The chemical problem at this site was how to cover a nonpolar stretch of helix while also accommodating the charged side chains and exposed backbone of the loops around it. The target was an OmpR/PhoB-type domain-containing protein from Herbaspirillum, and the binder was a 77-residue helical minibinder. All structures and binding effects here were inferred by computation, not observed in experiments.

Target sequence: MHISIFSHSAADIALIARSLPAHDCQGVQQRADLRRAHPQLLIVDIASAGAQLADILQIARTPAIPVLLLAADTPPDLAALVALPAEPAGERLIDSEFKPLRRHAVAARVKLLLQRAYPDHDEKQVQQFGNYVFESPAHIVIHDSITTTLTQKEFALAILLFGNLGRPLSRAYLQESVWGPEDENELPTRTIDTHISRVRNKLGLKPEKGFRLTTVYGYGYQLAQLAAPAVKK

Starting binder: SKFSHSLLRFIVDTLRYFKQRGRSEGLQEVLEALDSGDLERMNRELDAFIRRNAASEEEAQFFLNGLRRQVEAERAR

Structure prediction before any mutation:
Amino acid sequence: MHISIFSHSAADIALIARSLPAHDCQGVQQRADLRRAHPQLLIVDIASAGAQLADILQIARTPAIPVLLLAADTPPDLAALVALPAEPAGERLIDSEFKPLRRHAVAARVKLLLQRAYPDHDEKQVQQFGNYVFESPAHIVIHDSITTTLTQKEFALAILLFGNLGRPLSRAYLQESVWGPEDENELPTRTIDTHISRVRNKLGLKPEKGFRLTTVYGYGYQLAQLAAPAVKK
Amino acid sequence: SKFSHSLLRFIVDTLRYFKQRGRSEGLQEVLEALDSGDLERMNRELDAFIRRNAASEEEAQFFLNGLRRQVEAERAR
Repeated sequence: MHISIFSHSAADIALIARSLPAHDCQGVQQRADLRRAHPQLLIVDIASAGAQLADILQIARTPAIPVLLLAADTPPDLAALVALPAEPAGERLIDSEFKPLRRHAVAARVKLLLQRAYPDHDEKQVQQFGNYVFESPAHIVIHDSITTTLTQKEFALAILLFGNLGRPLSRAYLQESVWGPEDENELPTRTIDTHISRVRNKLGLKPEKGFRLTTVYGYGYQLAQLAAPAVKK
Repeated sequence: SKFSHSLLRFIVDTLRYFKQRGRSEGLQEVLEALDSGDLERMNRELDAFIRRNAASEEEAQFFLNGLRRQVEAERAR
């Protein structure tokens, strides 16, 4: 996929490109260059865009392409995320990620956003997290010689969890990332909790396999890798 | 910001959840509380926002329970 990265940070461009080795990433410094790039996904650093953010997002709507927004932990960036206009039902093409950027978190967000934007894409893609190998579009997970087929929602949920090891994820975040606005009549708690239970059981996420999927009571869920490497004490 | 990333994520995710469903009465008051960095003001304003904009008691309690735990965690930092 051709991915344009609008950012003034060379370090962020390099990190994002390393996070997405299967894609053709190009750093873009000016709005005019975005129109010529013809990207299939646009990554926009909110701080770099500044007052141009609305104009840059308009480029991404003609034709409509998926956008990943990068937000610093600052009042202006957070206000910009909240101020984004509502997307039409079934057209959730804008997602966000907080800085500092982590390679696996960026990759997971882009993967889910591309699956949502281009559901008919047939290319086999493989991601590996320790002994867990994730294959799309078939939604297959291979671990310890066990092959498990997940539903689309279960696979998306699992990718988010493995892409954010050690980081608690809110129920609201999981709902917006996996189900989108087309499920407006469903309460997030019922659907998310059921799918978390299924993912835990189907993938064997327990300490004996080096992973623990825990409830962060009243907030959401966290997948942690229980490392033994080593070294200390 | 003085807020943890966990609380910031909860605030943004909650506001966007309601805004994308066309319900954002009192959004400006929450954004002002966010800018202030005052945890007690943020708790009051987001609680009021959730109660005003929730479509059902079950939806309200989902977000209010989340808010309570985030504020408790933030106070413990």

Each round made one edit to the template, meaning the best design up to that point, and was judged against it.

Round 1 changed F to Y at position 63, in helix 4, and the variant was predicted to bind about as well as the template. The phenylalanine had no steady contact with the target, and the tyrosine only grazed target A172, so the added hydroxyl apparently had little to work with. Binder Q70 also came off target Y219, at no evident cost. The template kept F63.

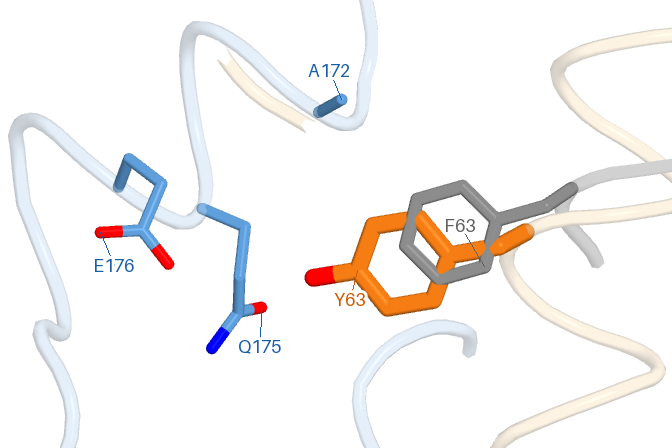
F to Y at position 63 near target A172, Q175 and E176, with the old side chain in gray, the new one in orange and target residues in blue. Throughout, dashed lines are the polar contacts of just the one model drawn; some don't hold up in repeat predictions, and the text doesn't count them.

Round 2 was K to V at position 19, in helix 1, and the computed outcome was a far tighter binder. Both side chains rested against target V82, but valine probably suited that nonpolar partner better, being short, rigid and uncharged. Other contacts moved too: binder S1 gained a hydrogen bond to target D73, binder L8 reached target F98, and binder R9 bonded to the backbone of target S96. Meanwhile binder V12 left target V82 and binder F62 left target P188. Some of the benefit may therefore have come from how the whole helix sat. V19 went into the template.

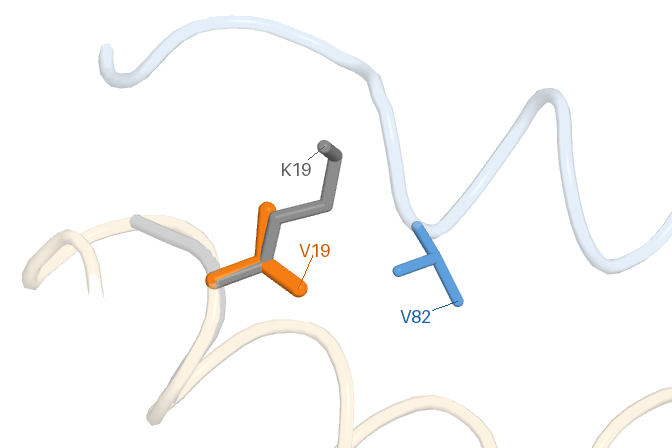
K to V at position 19 beside target V82, with the old binder laid onto the new pose.

Round 3 introduced D to L at position 35, in helix 2, and what came out was a decline in predicted binding. The leucine lay against target P75 just as the aspartate had, while binder R16 lost its hydrogen bond to the backbone of target L81. A nonpolar side chain next to a proline ring sounds reasonable, but here it picked up no new partner. D35 stayed.

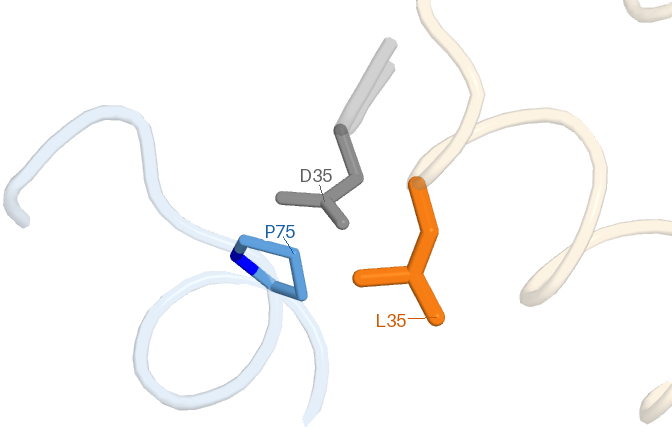
D to L at position 35 beside target P75.

Round 4 swapped R to A at position 69, in helix 4, and the design ended up a stronger binder in the model. The arginine had only brushed target Y217, and the alanine only brushed target V216. The new contacts were elsewhere, with binder S6, L34 and Q70 meeting target R167, T74 and P168, respectively. My reading is that removing a long, charged side chain with no real partner let other parts settle closer. A69 was carried forward.

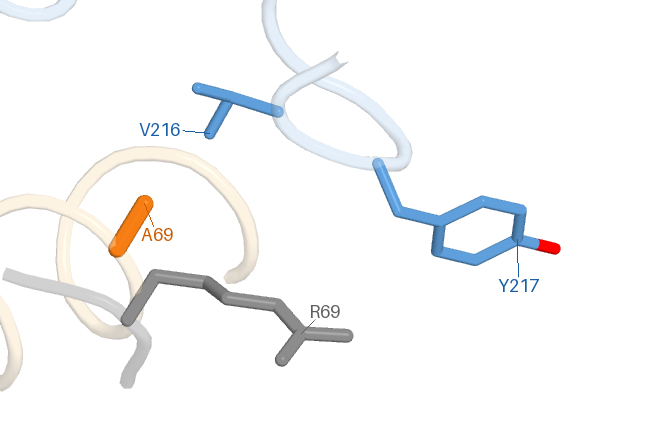
R to A at position 69 near target V216 and Y217.

In round 5, D to A at position 35 was predicted to loosen binding. The alanine still touched target P75, and binder Q70 picked up target Y219, but binder S6, R16 and L34 lost their packing against target R167, L84 and T74, respectively. A large and a small nonpolar replacement had now both fallen short, which suggested that the aspartate's charge or polarity mattered, although its own contact did not show how. The template was unchanged.

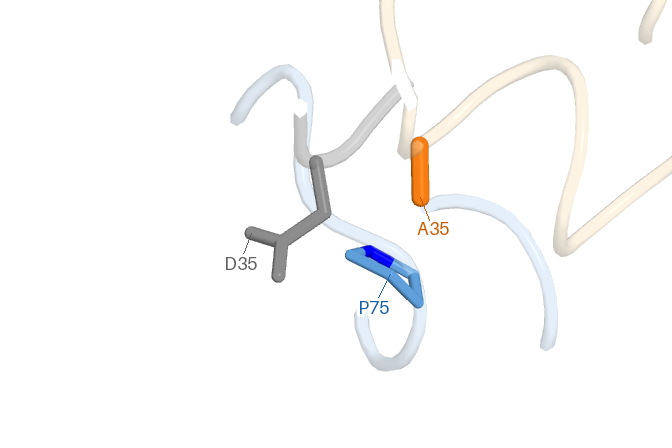
D to A at position 35 next to target P75.

Round 6 modeled L to V at position 15, in helix 1, and it appeared to impair binding. Either residue reached target V82, but with valine the binder's pose shifted. Binder L8 gained target L78, and binder D13 gained a hydrogen bond to target S170 and contact with target Y173. In exchange, the backbone of binder K2 let go of target D73, and binder H5 lost both its packing and its backbone hydrogen bond with target K99. Leucine's extra reach may have held the helix in a position that served its N-terminal end. L15 was kept.

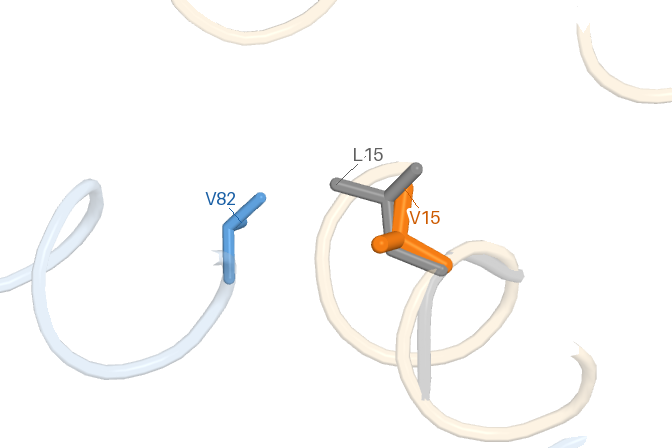
L to V at position 15 beside target V82, with the old binder superimposed on the new pose.

Round 7 changed S to K at position 1, in the N-terminal loop, and the variant was predicted to bind far more loosely. The serine had hydrogen-bonded to target D73, whereas the lysine found no lasting partner. Binder K2 also lost its backbone bond to D73, and binder L34 came away from target T74 and P75. Putting a positive charge near an aspartate did not guarantee a salt bridge, and the short hydroxyl presumably had the better geometry. S1 stayed.

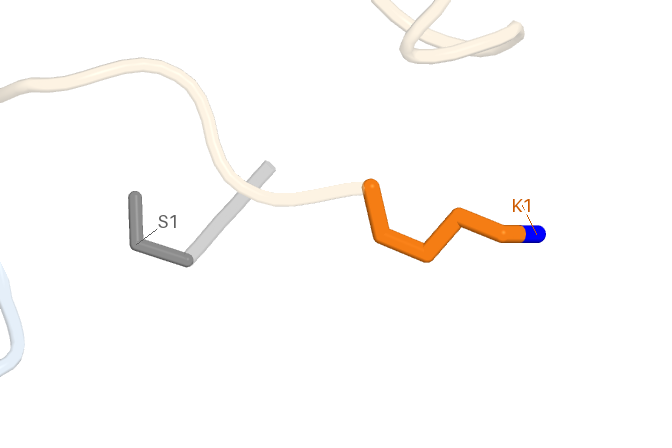
S to K at position 1, with the old binder laid onto the new pose and no target residue near enough to draw.

Round 8 was L to T at position 34, in helix 2, and the computed result was tighter binding. The leucine had touched target T74, P75 and L78, while the threonine kept only L78. However, binder K2 gained a salt bridge with target D73, and binder L31 reached target A79. Binder H5 stopped packing against target K99, binder R16 lost its bond to the backbone of target L81, and binder N65 left target G218. A smaller side chain plausibly made room for its neighbors to form more useful contacts. T34 joined the template.

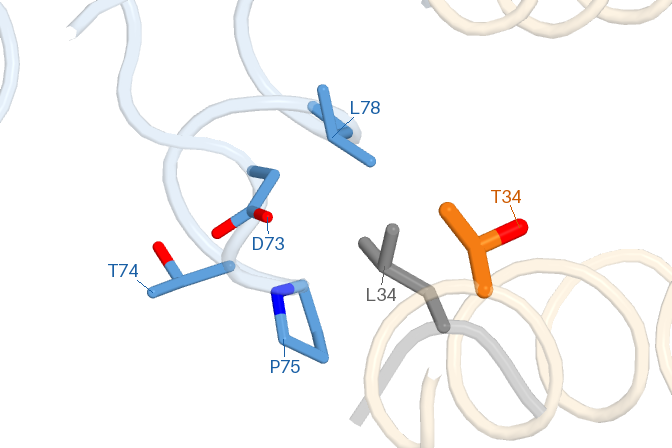
L to T at position 34 among target D73, T74, P75 and L78.

Round 9 introduced T to M at position 34, which brought a drop in predicted binding. Both residues sat against target L78 and nothing else changed, so the contacts did not explain it. The result was at least consistent with a preference for a compact side chain, since threonine had now outranked both leucine and methionine. T34 remained.

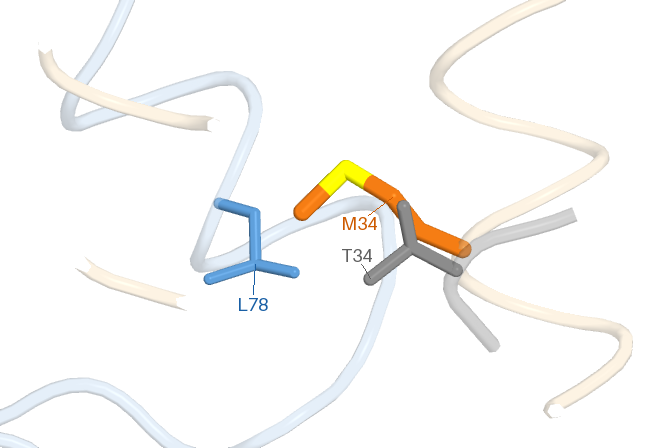
T to M at position 34 beside target L78.

Round 10 swapped R to I at position 16, in helix 1, and the modeled binder ended up far weaker. The arginine had lain along target V82 and L84 and hydrogen-bonded to the backbone of target L84 and P85, despite the like charge of target R92 nearby. The isoleucine touched target L81 and V82, but its side chain had no way to donate a hydrogen bond. The pose shifted, with binder H5 trading the backbone of target K99 for target E97, binder T34 losing target L78, and binder L8 and L27 gaining target L78 and V82, respectively. The new contacts evidently did not make up for losing the arginine's hold on the loop, and R16 was retained.

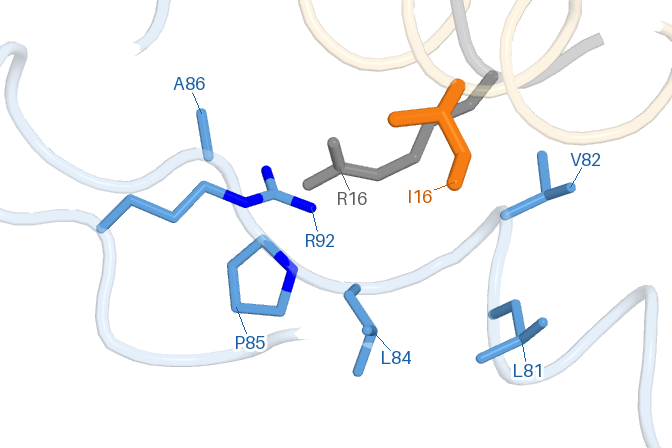
R to I at position 16 with target L81, V82, L84, P85, A86 and R92.

In round 11, K to Y at position 2, in the N-terminal loop, was expected to make the binder much looser. The lysine had held target D73 through both a backbone hydrogen bond and a salt bridge, and the tyrosine only skimmed it. Binder S1 gained a hydrogen bond to D73, but that was seemingly a poor substitute. The template kept K2.

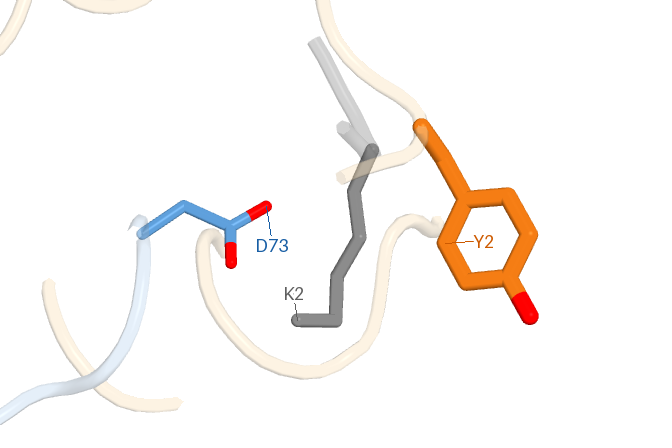
K to Y at position 2 beside target D73.

Round 12 modeled R to H at position 9, in helix 1, and it appeared to leave binding about where it was. The arginine had bonded to the side chain and backbone of target S96 and rested on target F98, while sitting near the positive charge of target R109. The histidine gave up S96, kept F98, touched target R167 and hydrogen-bonded to R109. Elsewhere, binder F62 gained target S170 and binder V12 lost F98. Relief from repulsion and the new bond may have roughly balanced the losses. R9 stayed in the template.

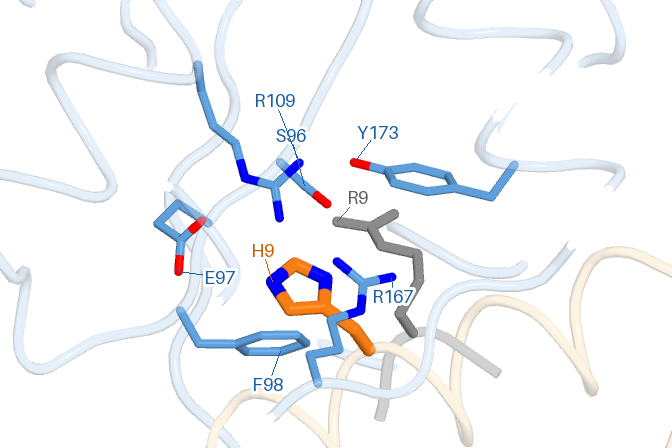
R to H at position 9 with target S96, E97, F98, R109, R167 and Y173.

Round 13 changed L to E at position 31, in helix 2, and the variant was predicted to hold the target far more loosely. The leucine had covered target L78 and A79, whereas the glutamate hardly reached A79. A carboxylate is costly to strip of water against a nonpolar surface, which probably explained the retreat. Binder T34 also lost L78, and binder K2 lost its hydrogen bond and salt bridge to target D73. A new salt bridge from binder R9 to target D95 did not compensate, and L31 was kept.

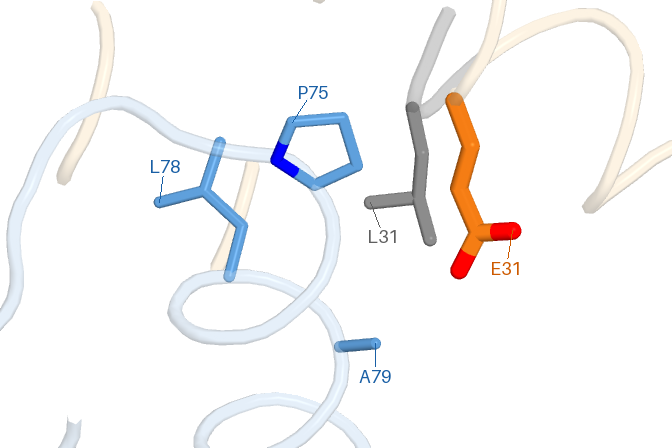
L to E at position 31 near target P75, L78 and A79.

Round 14 was K to A at position 2, and the computed outcome was a looser binder. Like the tyrosine, the alanine made only glancing contact with target D73, without the salt bridge or the backbone bond. Binder S1 moved against D73, and binder R21 touched target E184 and bonded to its backbone. Since a small residue also fell short, bulk alone seemed unlikely to explain the tyrosine result. K2 stayed.

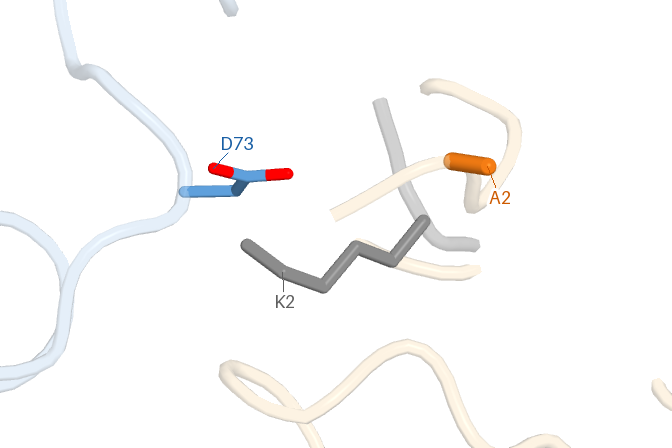
K to A at position 2 next to target D73.

Round 15 introduced F to M at position 10, in helix 1, and gave no real shift in predicted binding. The flexible methionine settled against target Y219, which the phenylalanine had only grazed. Binder R21 again engaged target E184, and binder E58 met target L187. These additions lay outside the target helix and seemed to be worth little. The template kept F10.

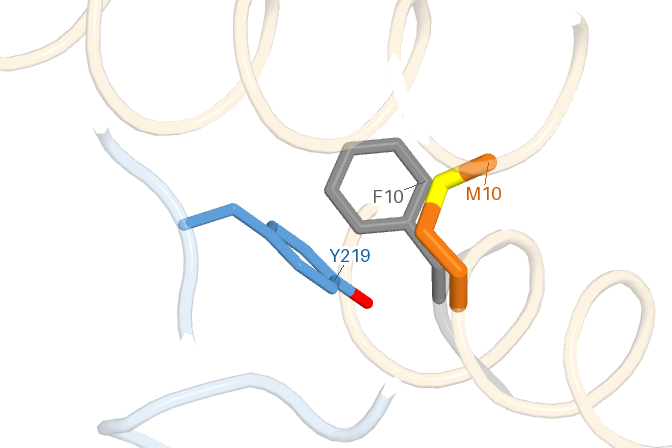
F to M at position 10 beside target Y219.

Round 16 swapped K to G at position 2, and the binder ended up weaker in the model. The glycine preserved the backbone hydrogen bond to target D73 but could not form the salt bridge. Binder S1 added side-chain and backbone bonds to D73, and binder H5 bonded to the backbone of target P100, yet the variant still ranked lower. Tyrosine, alanine and glycine all lacked the salt bridge, so the lysine's charge was the likeliest common factor. K2 was retained.

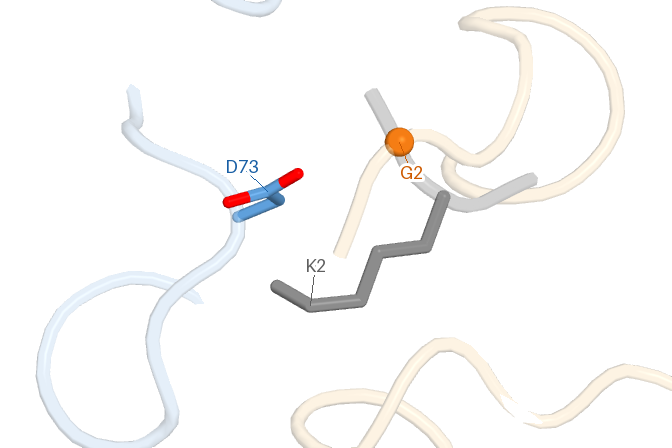
K to G at position 2 alongside target D73.

The best design overall was the template from round 8, which carried K to V at position 19, R to A at position 69 and L to T at position 34. It was predicted to bind far better than the starting binder, and its interface was modeled with confidence.

Final binder: SKFSHSLLRFIVDTLRYFVQRGRSEGLQEVLEATDSGDLERMNRELDAFIRRNAASEEEAQFFLNGLRAQVEAERAR

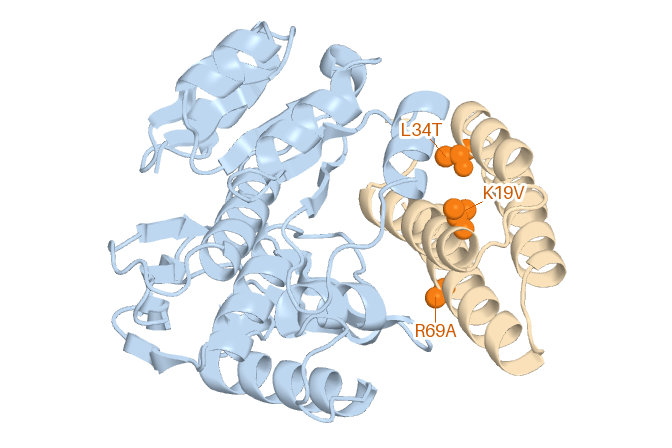
The whole final complex, with the target in pale blue, the binder in pale orange and the side chains that differ from the start as orange spheres.

What the predictions favored was nonpolar cover for the target helix, held in place by polar contacts around it. Binder L15 and V19 sat on target V82, binder V12 spanned target L78, L81 and F98, and binder L31 covered target L78 and A79, with binder H5 and L8 also leaning on F98. Around that core, they favored a lysine at binder position 2 to pair with target D73, and an arginine at position 16 to bond to the backbone of target L84 and P85. They also preferred serine to lysine at position 1, a compact threonine at 34, aspartate at 35 and alanine to arginine at 69, while positions 9, 10 and 63 tolerated the replacements tried.

The things to avoid, by the same predictions, were charge against the nonpolar patch at binder positions 19 and 31, a shortened side chain at 15, a long nonpolar one at 34, nonpolar replacements at 35, and any trade of the polar anchors at 2 and 16 for packing alone.